Designing a small helical binder for a GNAT family acetyltransferase

The site on this target, a GNAT family acetyltransferase from the Terrabacteria group, is rich in arginine. Its long, positively charged side chains stand among a few acidic residues and beside a glycine-containing loop with exposed backbone. Arginine can form salt bridges, donate hydrogen bonds or offer a surface to pack against, so the problem is which kind of partner to put where. All structures and binding effects described here come from computation, and none has been measured.

Target sequence: MSWSIEEVDWTHPAAEALRAAQRRELDERYGRDDHEPGAKPSAADVPVFLLALDEAGEAVACGGLRPLGEDVLGPGVIEVKRMFVAPHARGTGVARAVLRALEERARERGAVRLVLETGTLQPDAIRFYSREGYAPVPLFGAYAGSDISVCFGRDL

Starting binder, 66 residues: QSFEEFAAEQARRGDSEEMIEEFLRRYGDDPYLRDLGGDLLAERDEYSPEQIAEDLLEALEEARRR

Predicted complex (target, then binder):
Amino acid sequence: MSWSIEEVDWTHPAAEALRAAQRRELDERYGRDDHEPGAKPSAADVPVFLLALDEAGEAVACGGLRPLGEDVLGPGVIEVKRMFVAPHARGTGVARAVLRALEERARERGAVRLVLETGTLQPDAIRFYSREGYAPVPLFGAYAGSDISVCFGRDL
Amino acid sequence: QSFEEFAAEQARRGDSEEMIEEFLRRYGDDPYLRDLGGDLLAERDEYSPEQIAEDLLEALEEARRR
């Protein structure tokens, strides 16, 4: 099975739909709607957003890149944001396809390292990133001091 | 035979597909384990058999703690 990976604007309707689905799932998992530290990602700070489209052209997964200020983790470090796979597309390998595409886009933009945050209540995400070559790193940026966050990083 | 013993045997043989298919037969009623097994089956050639075994066993251990 293969997917078409497309870069879209943050405001693309399918991207908004997948991010809304992710928010609903995480809000239920954490029991509240304010579980993410810091400013929410936006079109202004997520210059790369990808969709994975199935053979019928339906968007089934997504993820984006948010540059970090150099004062956070130094030059060349970019954050992965909004990785999500629609429930019906899970177990198909599409999450890896999106992640590898994000890594390639980050390399094209001069990044030398990707970092990300996920939650302690997301063991599936923790295992996924570990399997994909990401290692635990100290909490960074707005995540410093969060007792529900786990951060990962990978040199590119 | 325990799944741990079976997985170790398949890892030594390099038979990732059989390892994952047996995992799914035993544990695929759990949606989390089913999704993991599906991901690994789809991408089995991207990982060593040993990495696949480790992931399956860690996920199984975690599921038992829930």

The starting binder uses its third and fourth helices and the loop between them. From helix 3, D35, D39 and A42 meet the target loop running from R90 to G93, while E43 and E46 reach the target's R96. The binder's Y32, L40, Y47, D55, A59 and E62 line a helical stretch of the target from P123 to E132. Every mutation is in the binder, and each mutant is built on and compared with the best design so far.

Mutant 1. Y47W+A59Q makes the modelled interaction much weaker. The binder's Y47, in the connecting loop, packs against target R131 and E132 and hydrogen-bonds to E132, while A59 in helix 4 rests on target R127. The mutant has no reliable bound structure from which to read new contacts. Tryptophan lacks the tyrosine hydroxyl and glutamine needs more room than alanine, so either mutation could be responsible. Neither is kept.

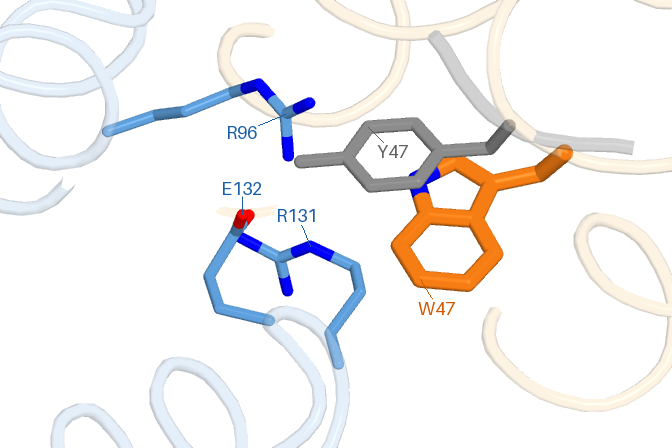
Y47W beside target R96, R131 and E132, with the old side chain in gray, the new one in orange and target residues in blue. The close-ups each come from a single predicted structure, whose polar contacts are dashed; only those that persist from model to model count as bonds in the text.

Mutant 2. With E43G, predicted affinity increases. The glutamate in helix 3 packs against target G93 and R96 but forms no salt bridge there, and the glycine makes no lasting contact. Glycine usually destabilizes a helix, and lost packing does not explain a gain. One possibility is that the glutamate crowds the target, or is partly shielded from water without a good charge partner. E43G is carried forward.

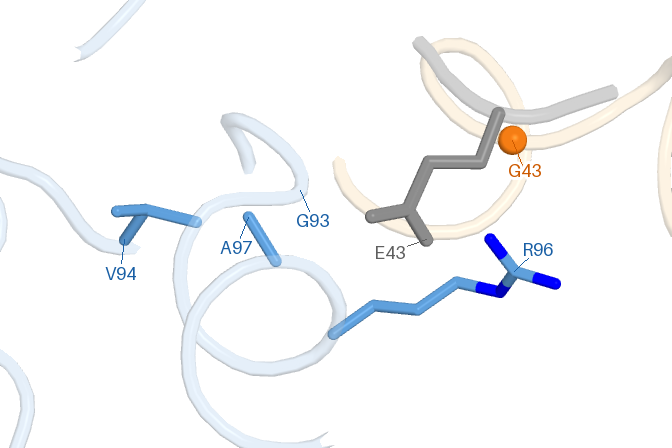
E43G with target G93, V94, R96 and A97.

Mutant 3. D39Y+Y47D sharply decreases predicted affinity. The binder's D39, in helix 3, hydrogen-bonds to the backbone of target G91, T92 and G93 and packs on G91. A small carboxylate suits such a run of backbone NH groups, and a tyrosine ring is unlikely to replace it. Aspartate at 47 also removes the ring that lies against target R131 and puts negative charge near E132. No dependable placement emerges, the two effects cannot be separated, and both mutations are dropped.

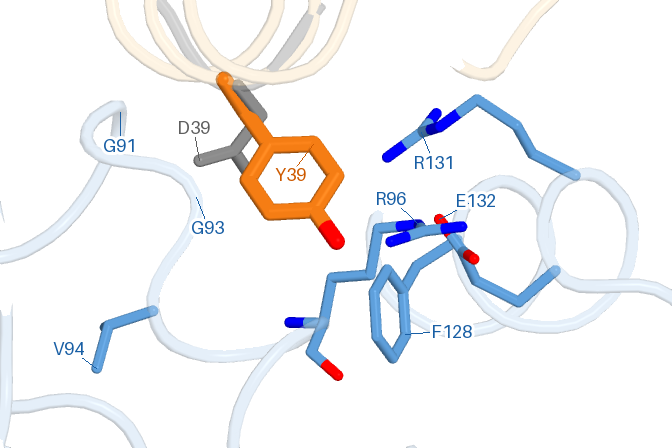
D39Y, overlaid on the earlier design's pose, with target G91, G93, V94, R96, F128, R131 and E132.

Mutant 4. The modelled interaction gets weaker with A42T+D55W. In helix 3, threonine turns a glancing contact with target T92 and G93 into packing on T92. In helix 4, tryptophan still packs on target R131 but cannot keep the aspartate's salt bridge. The binder's D39 picks up a salt bridge to R131 while losing its hydrogen bond to G91, and binder A59 and E62 stop packing on target R127 and P123. This suggests that added bulk at one or both positions shifts the binder. The pair is discarded.

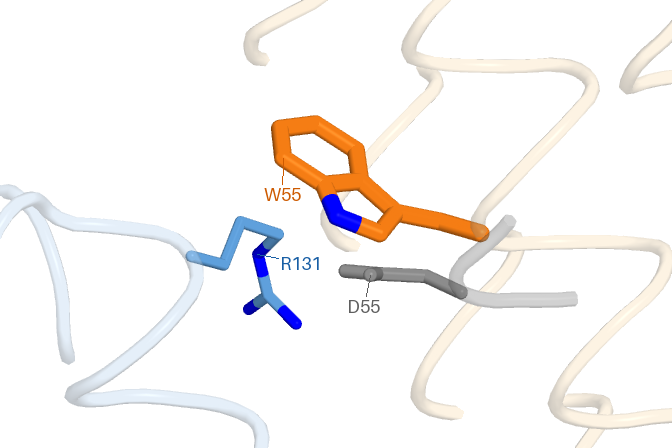
D55W next to target R131.

Mutant 5. E46Q+A63K brings a large decrease in predicted affinity, and the model cannot place the binder with confidence. The binder's E46, at the end of helix 3, packs on target R96 and forms a salt bridge with it, which neutral glutamine cannot do. A63 in helix 4 has no steady contact. Both mutations make the binder more positive toward an arginine-rich site, a plausible cost, although neither is tested alone. The best design so far stays as it is.

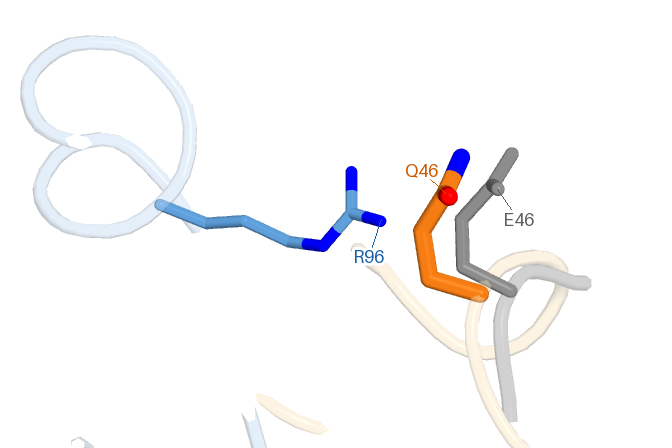
E46Q, overlaid on the earlier design's pose, with target R96.

Mutant 6. For Q51A, predicted affinity decreases. The glutamine, early in helix 4, only brushes target R131, and alanine makes no lasting contact. Binder D55 gains packing on target R127, without a net benefit. So light a contact hardly accounts for the result, though a long polar side chain may help cover the edge of the interface. Q51 stays.

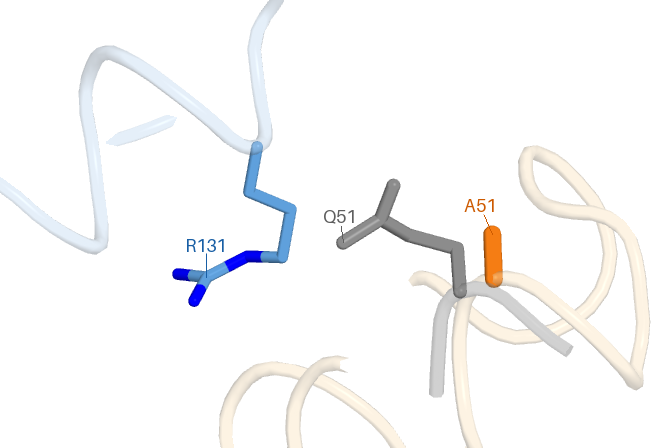
Q51A near target R131.

Mutant 7. G37A+D55Q makes the modelled interaction stronger. Binder position 37 has no steady target contact as either residue, though alanine generally stabilizes a helix better than glycine. At 55, the salt bridge to target R131 gives way to a hydrogen bond. The longer glutamine also hydrogen-bonds to the backbone of target R127 and packs on both arginines. Binder D39 gains a salt bridge to R131, and L40 loses its packing there. An amide can both donate and accept hydrogen bonds, which seems to suit this spot, but the gain belongs to the pair. Both mutations join E43G.

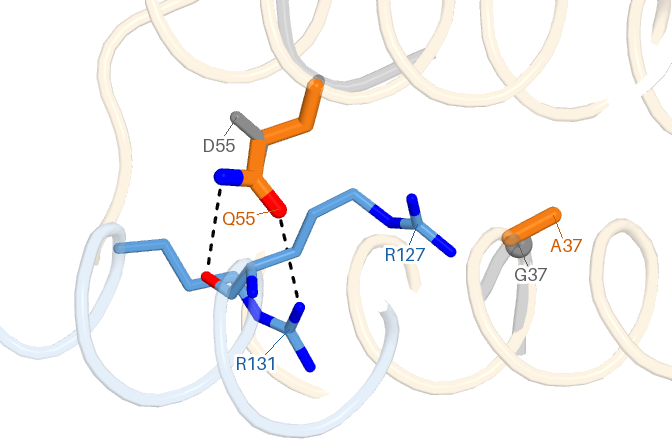
D55Q and G37A, with target R127 and R131.

Mutant 8. E54D leaves predicted affinity essentially unchanged. This helix 4 position makes no persistent target contact before or after. Shortening the side chain while keeping its charge apparently matters little here, and the best design so far retains E54.

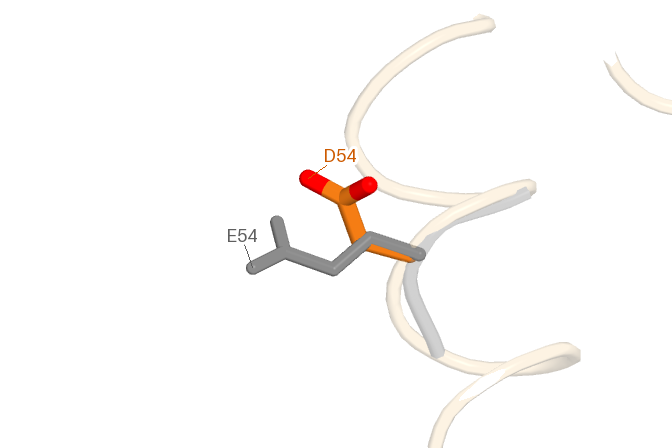
E54D, with no target residue close enough to be drawn.

Mutant 9. With D39E, the modelled interaction gets weaker. Glutamate makes the same contacts as aspartate: hydrogen bonds to the backbone of target G91, T92 and G93, packing on G91 and a salt bridge to R131. The contacts therefore do not explain the loss. The extra methylene may strain the geometry, or add flexibility that must be given up on binding. D39 stays.

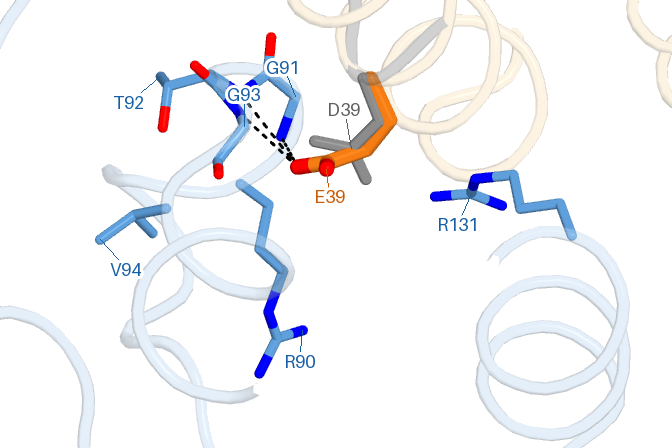
D39E with target R90, G91, T92, G93, V94 and R131.

Mutant 10. Predicted affinity falls steeply with L40P+Y47H. The binder's L40 now only grazes target R131, but it sits within helix 3, where proline would break the backbone hydrogen bonding right beside D39. Histidine at 47 is shorter than tyrosine and may fail to reach target E132 or cover R131. The bound structure is too uncertain to check either idea, and neither mutation is kept.

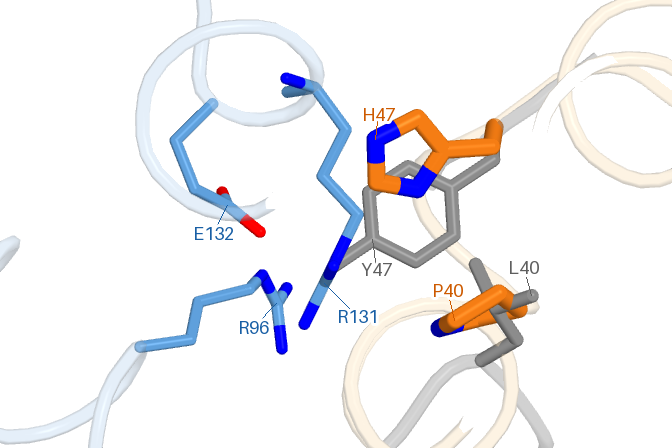
Y47H and L40P, overlaid on the earlier design's pose, with target R96, R131 and E132.

Mutant 11. Q55I makes the modelled interaction far weaker. Isoleucine still packs on target R131, but it gives up the hydrogen bonds to R131 and the R127 backbone, along with the packing on R127. Binder Y47, A59 and E62 also lose their packing on target E132, R127 and P123, respectively. This single mutation suggests that the glutamine helps seat its neighbours in a way that a branched hydrocarbon cannot. Q55 stays.

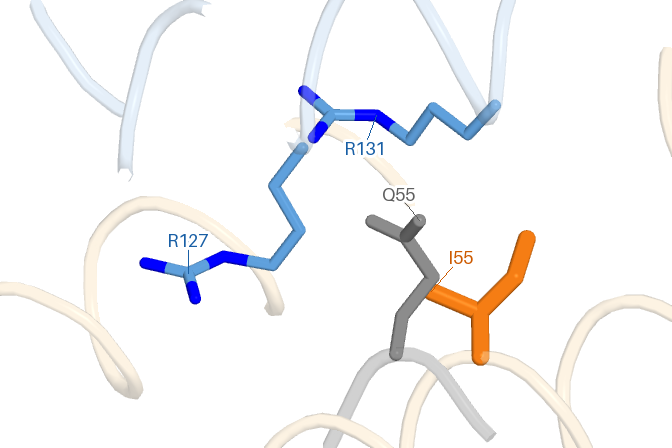
Q55I with target R127 and R131.

Mutant 12. A42E+Q55R greatly decreases predicted affinity and yields no trustworthy pose. Arginine at 55 would replace the bridging amide with a positive charge between target R127 and R131, where repulsion is likely. Glutamate at 42 puts a larger, charged group where alanine just skims target T92 and G93. Their separate shares are unknown, and both are dropped.

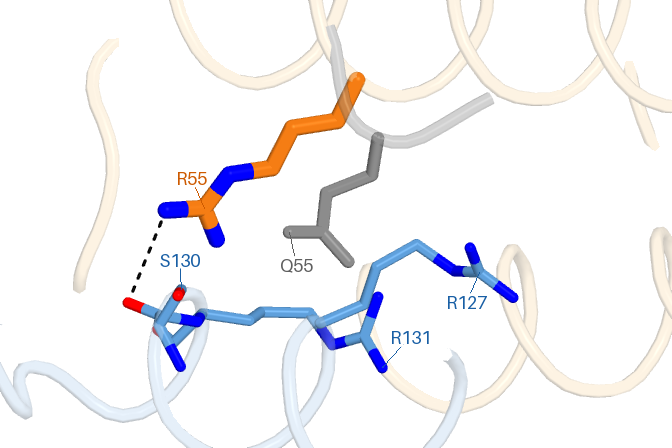
Q55R with target R127, S130 and R131.

Mutant 13. The modelled interaction gets stronger with S48P. Neither serine nor proline at this loop position has a lasting target contact, so the effect appears indirect. Binder Q51 now packs on target R131 and E58 gains a salt bridge to target R127, while A59 loses its packing on R127. Proline restricts the backbone and may hold the loop in a shape that presents helix 4 better. S48P is carried forward.

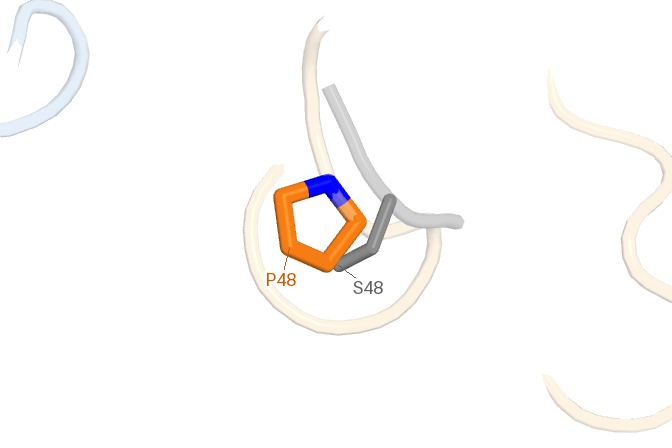
S48P, with no target residue near enough to be drawn.

Mutant 14. Y32W leaves the modelled interaction about as strong as before. The tyrosine in helix 3 packs on target D124 and R127 and hydrogen-bonds to R127 and the D124 backbone. Tryptophan makes only faint contact with target R29 and D124. The contacts do not explain why this costs so little, and they show that a well-connected residue need not be essential. Y32 is retained.

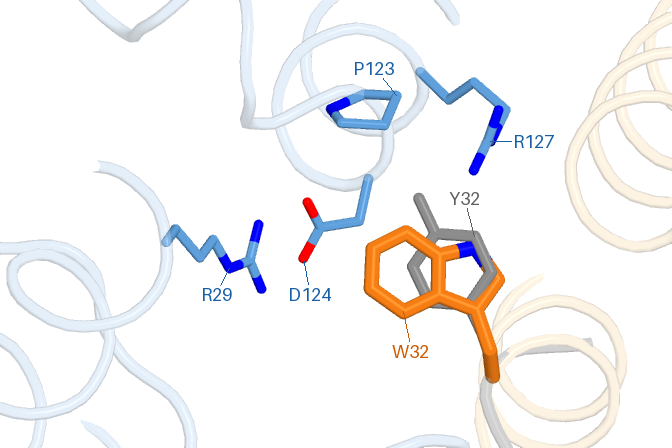
Y32W with target R29, P123, D124 and R127.

Mutant 15. Q51N causes a large drop in predicted affinity. The glutamine packs on target R131 in the best design so far, and the asparagine mutant has no convincing bound structure. The amide is preserved but sits a methylene closer to the backbone, so reach may matter, as Q51A also suggests. Asparagine is a poorer helix former too, which could add to the cost. Q51 stays.

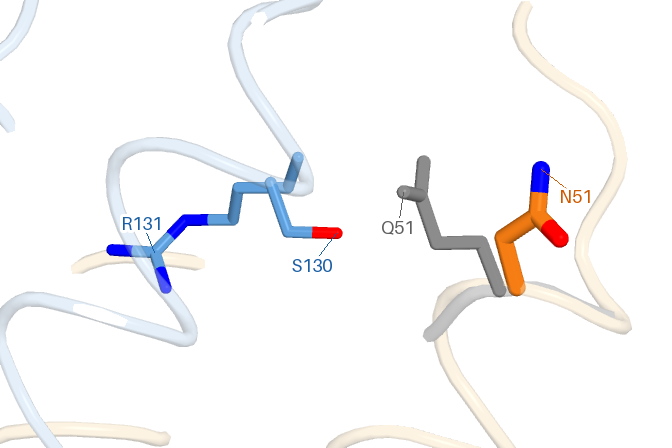
Q51N, overlaid on the earlier design's pose, with target S130 and R131.

Mutant 16. With Q55V, the modelled interaction becomes much weaker. Valine keeps only a marginal contact with target R127, losing the glutamine's hydrogen bonds and packing. Binder A59 regains packing on R127, but Q51 no longer packs on target R131 and E58 loses its salt bridge to R127. As with isoleucine, a branched nonpolar side chain seems unable to link the two arginines, and nearby contacts suffer. The mutation is not kept.

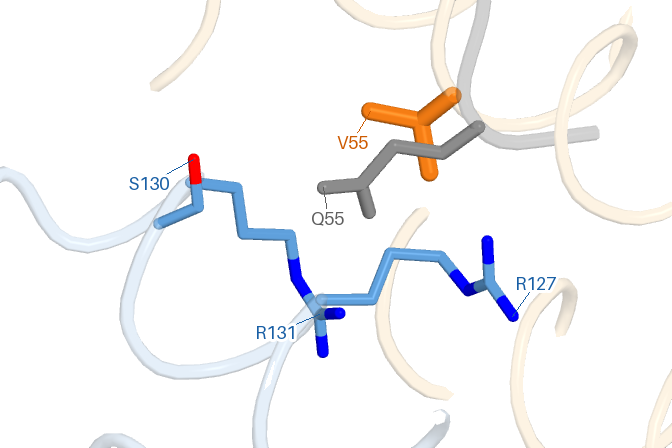
Q55V with target R127, S130 and R131.

The best design overall is mutant 13, carrying G37A+E43G+S48P+D55Q. Its predicted affinity is far higher than that of the start, and its interface is modelled with confidence.

Final binder: QSFEEFAAEQARRGDSEEMIEEFLRRYGDDPYLRDLAGDLLAGRDEYPPEQIAEQLLEALEEARRR

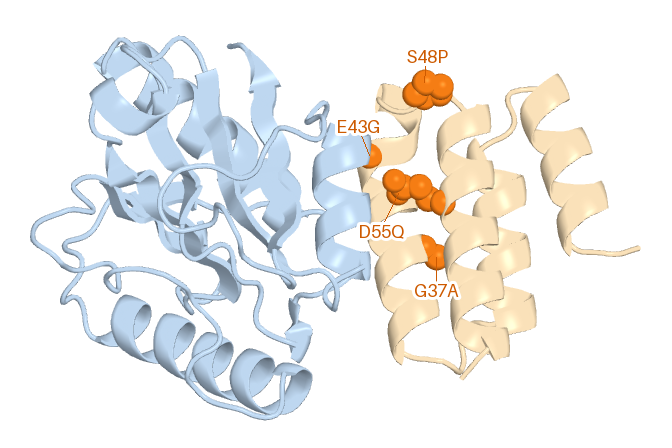
The whole final complex, with the target in pale blue, the binder in pale orange and side chains that differ from the start as orange spheres.

Against this target, the predictions favor well-placed polar groups of the right length. Binder position 39 is best served by aspartate, which meets the target's G91 to G93 backbone and R131, and even glutamate falls short. Position 55 favors glutamine, linking target R127 and R131, with a second glutamine at 51 against R131. Around these, binder E46 pairs with target R96, E58 and E62 pair with target R127, and Y47 lies on target R131 and E132. The case for E46 and Y47 is less direct, since they are only ever changed alongside another residue. Binder D35 and L36 add packing on target R90 and R127, and position 32 accepts tyrosine or tryptophan.

Positions without steady target contact also count: the predictions favor glycine over glutamate at 43, proline in the loop at 48 and, in company with Q55, alanine at 37. They disfavor branched nonpolar residues at 55 and shorter side chains at 51. On the weaker evidence of paired mutations, they also argue against bulk at 39, 42 or 55, proline within helix 3 and added positive charge facing the target's arginines.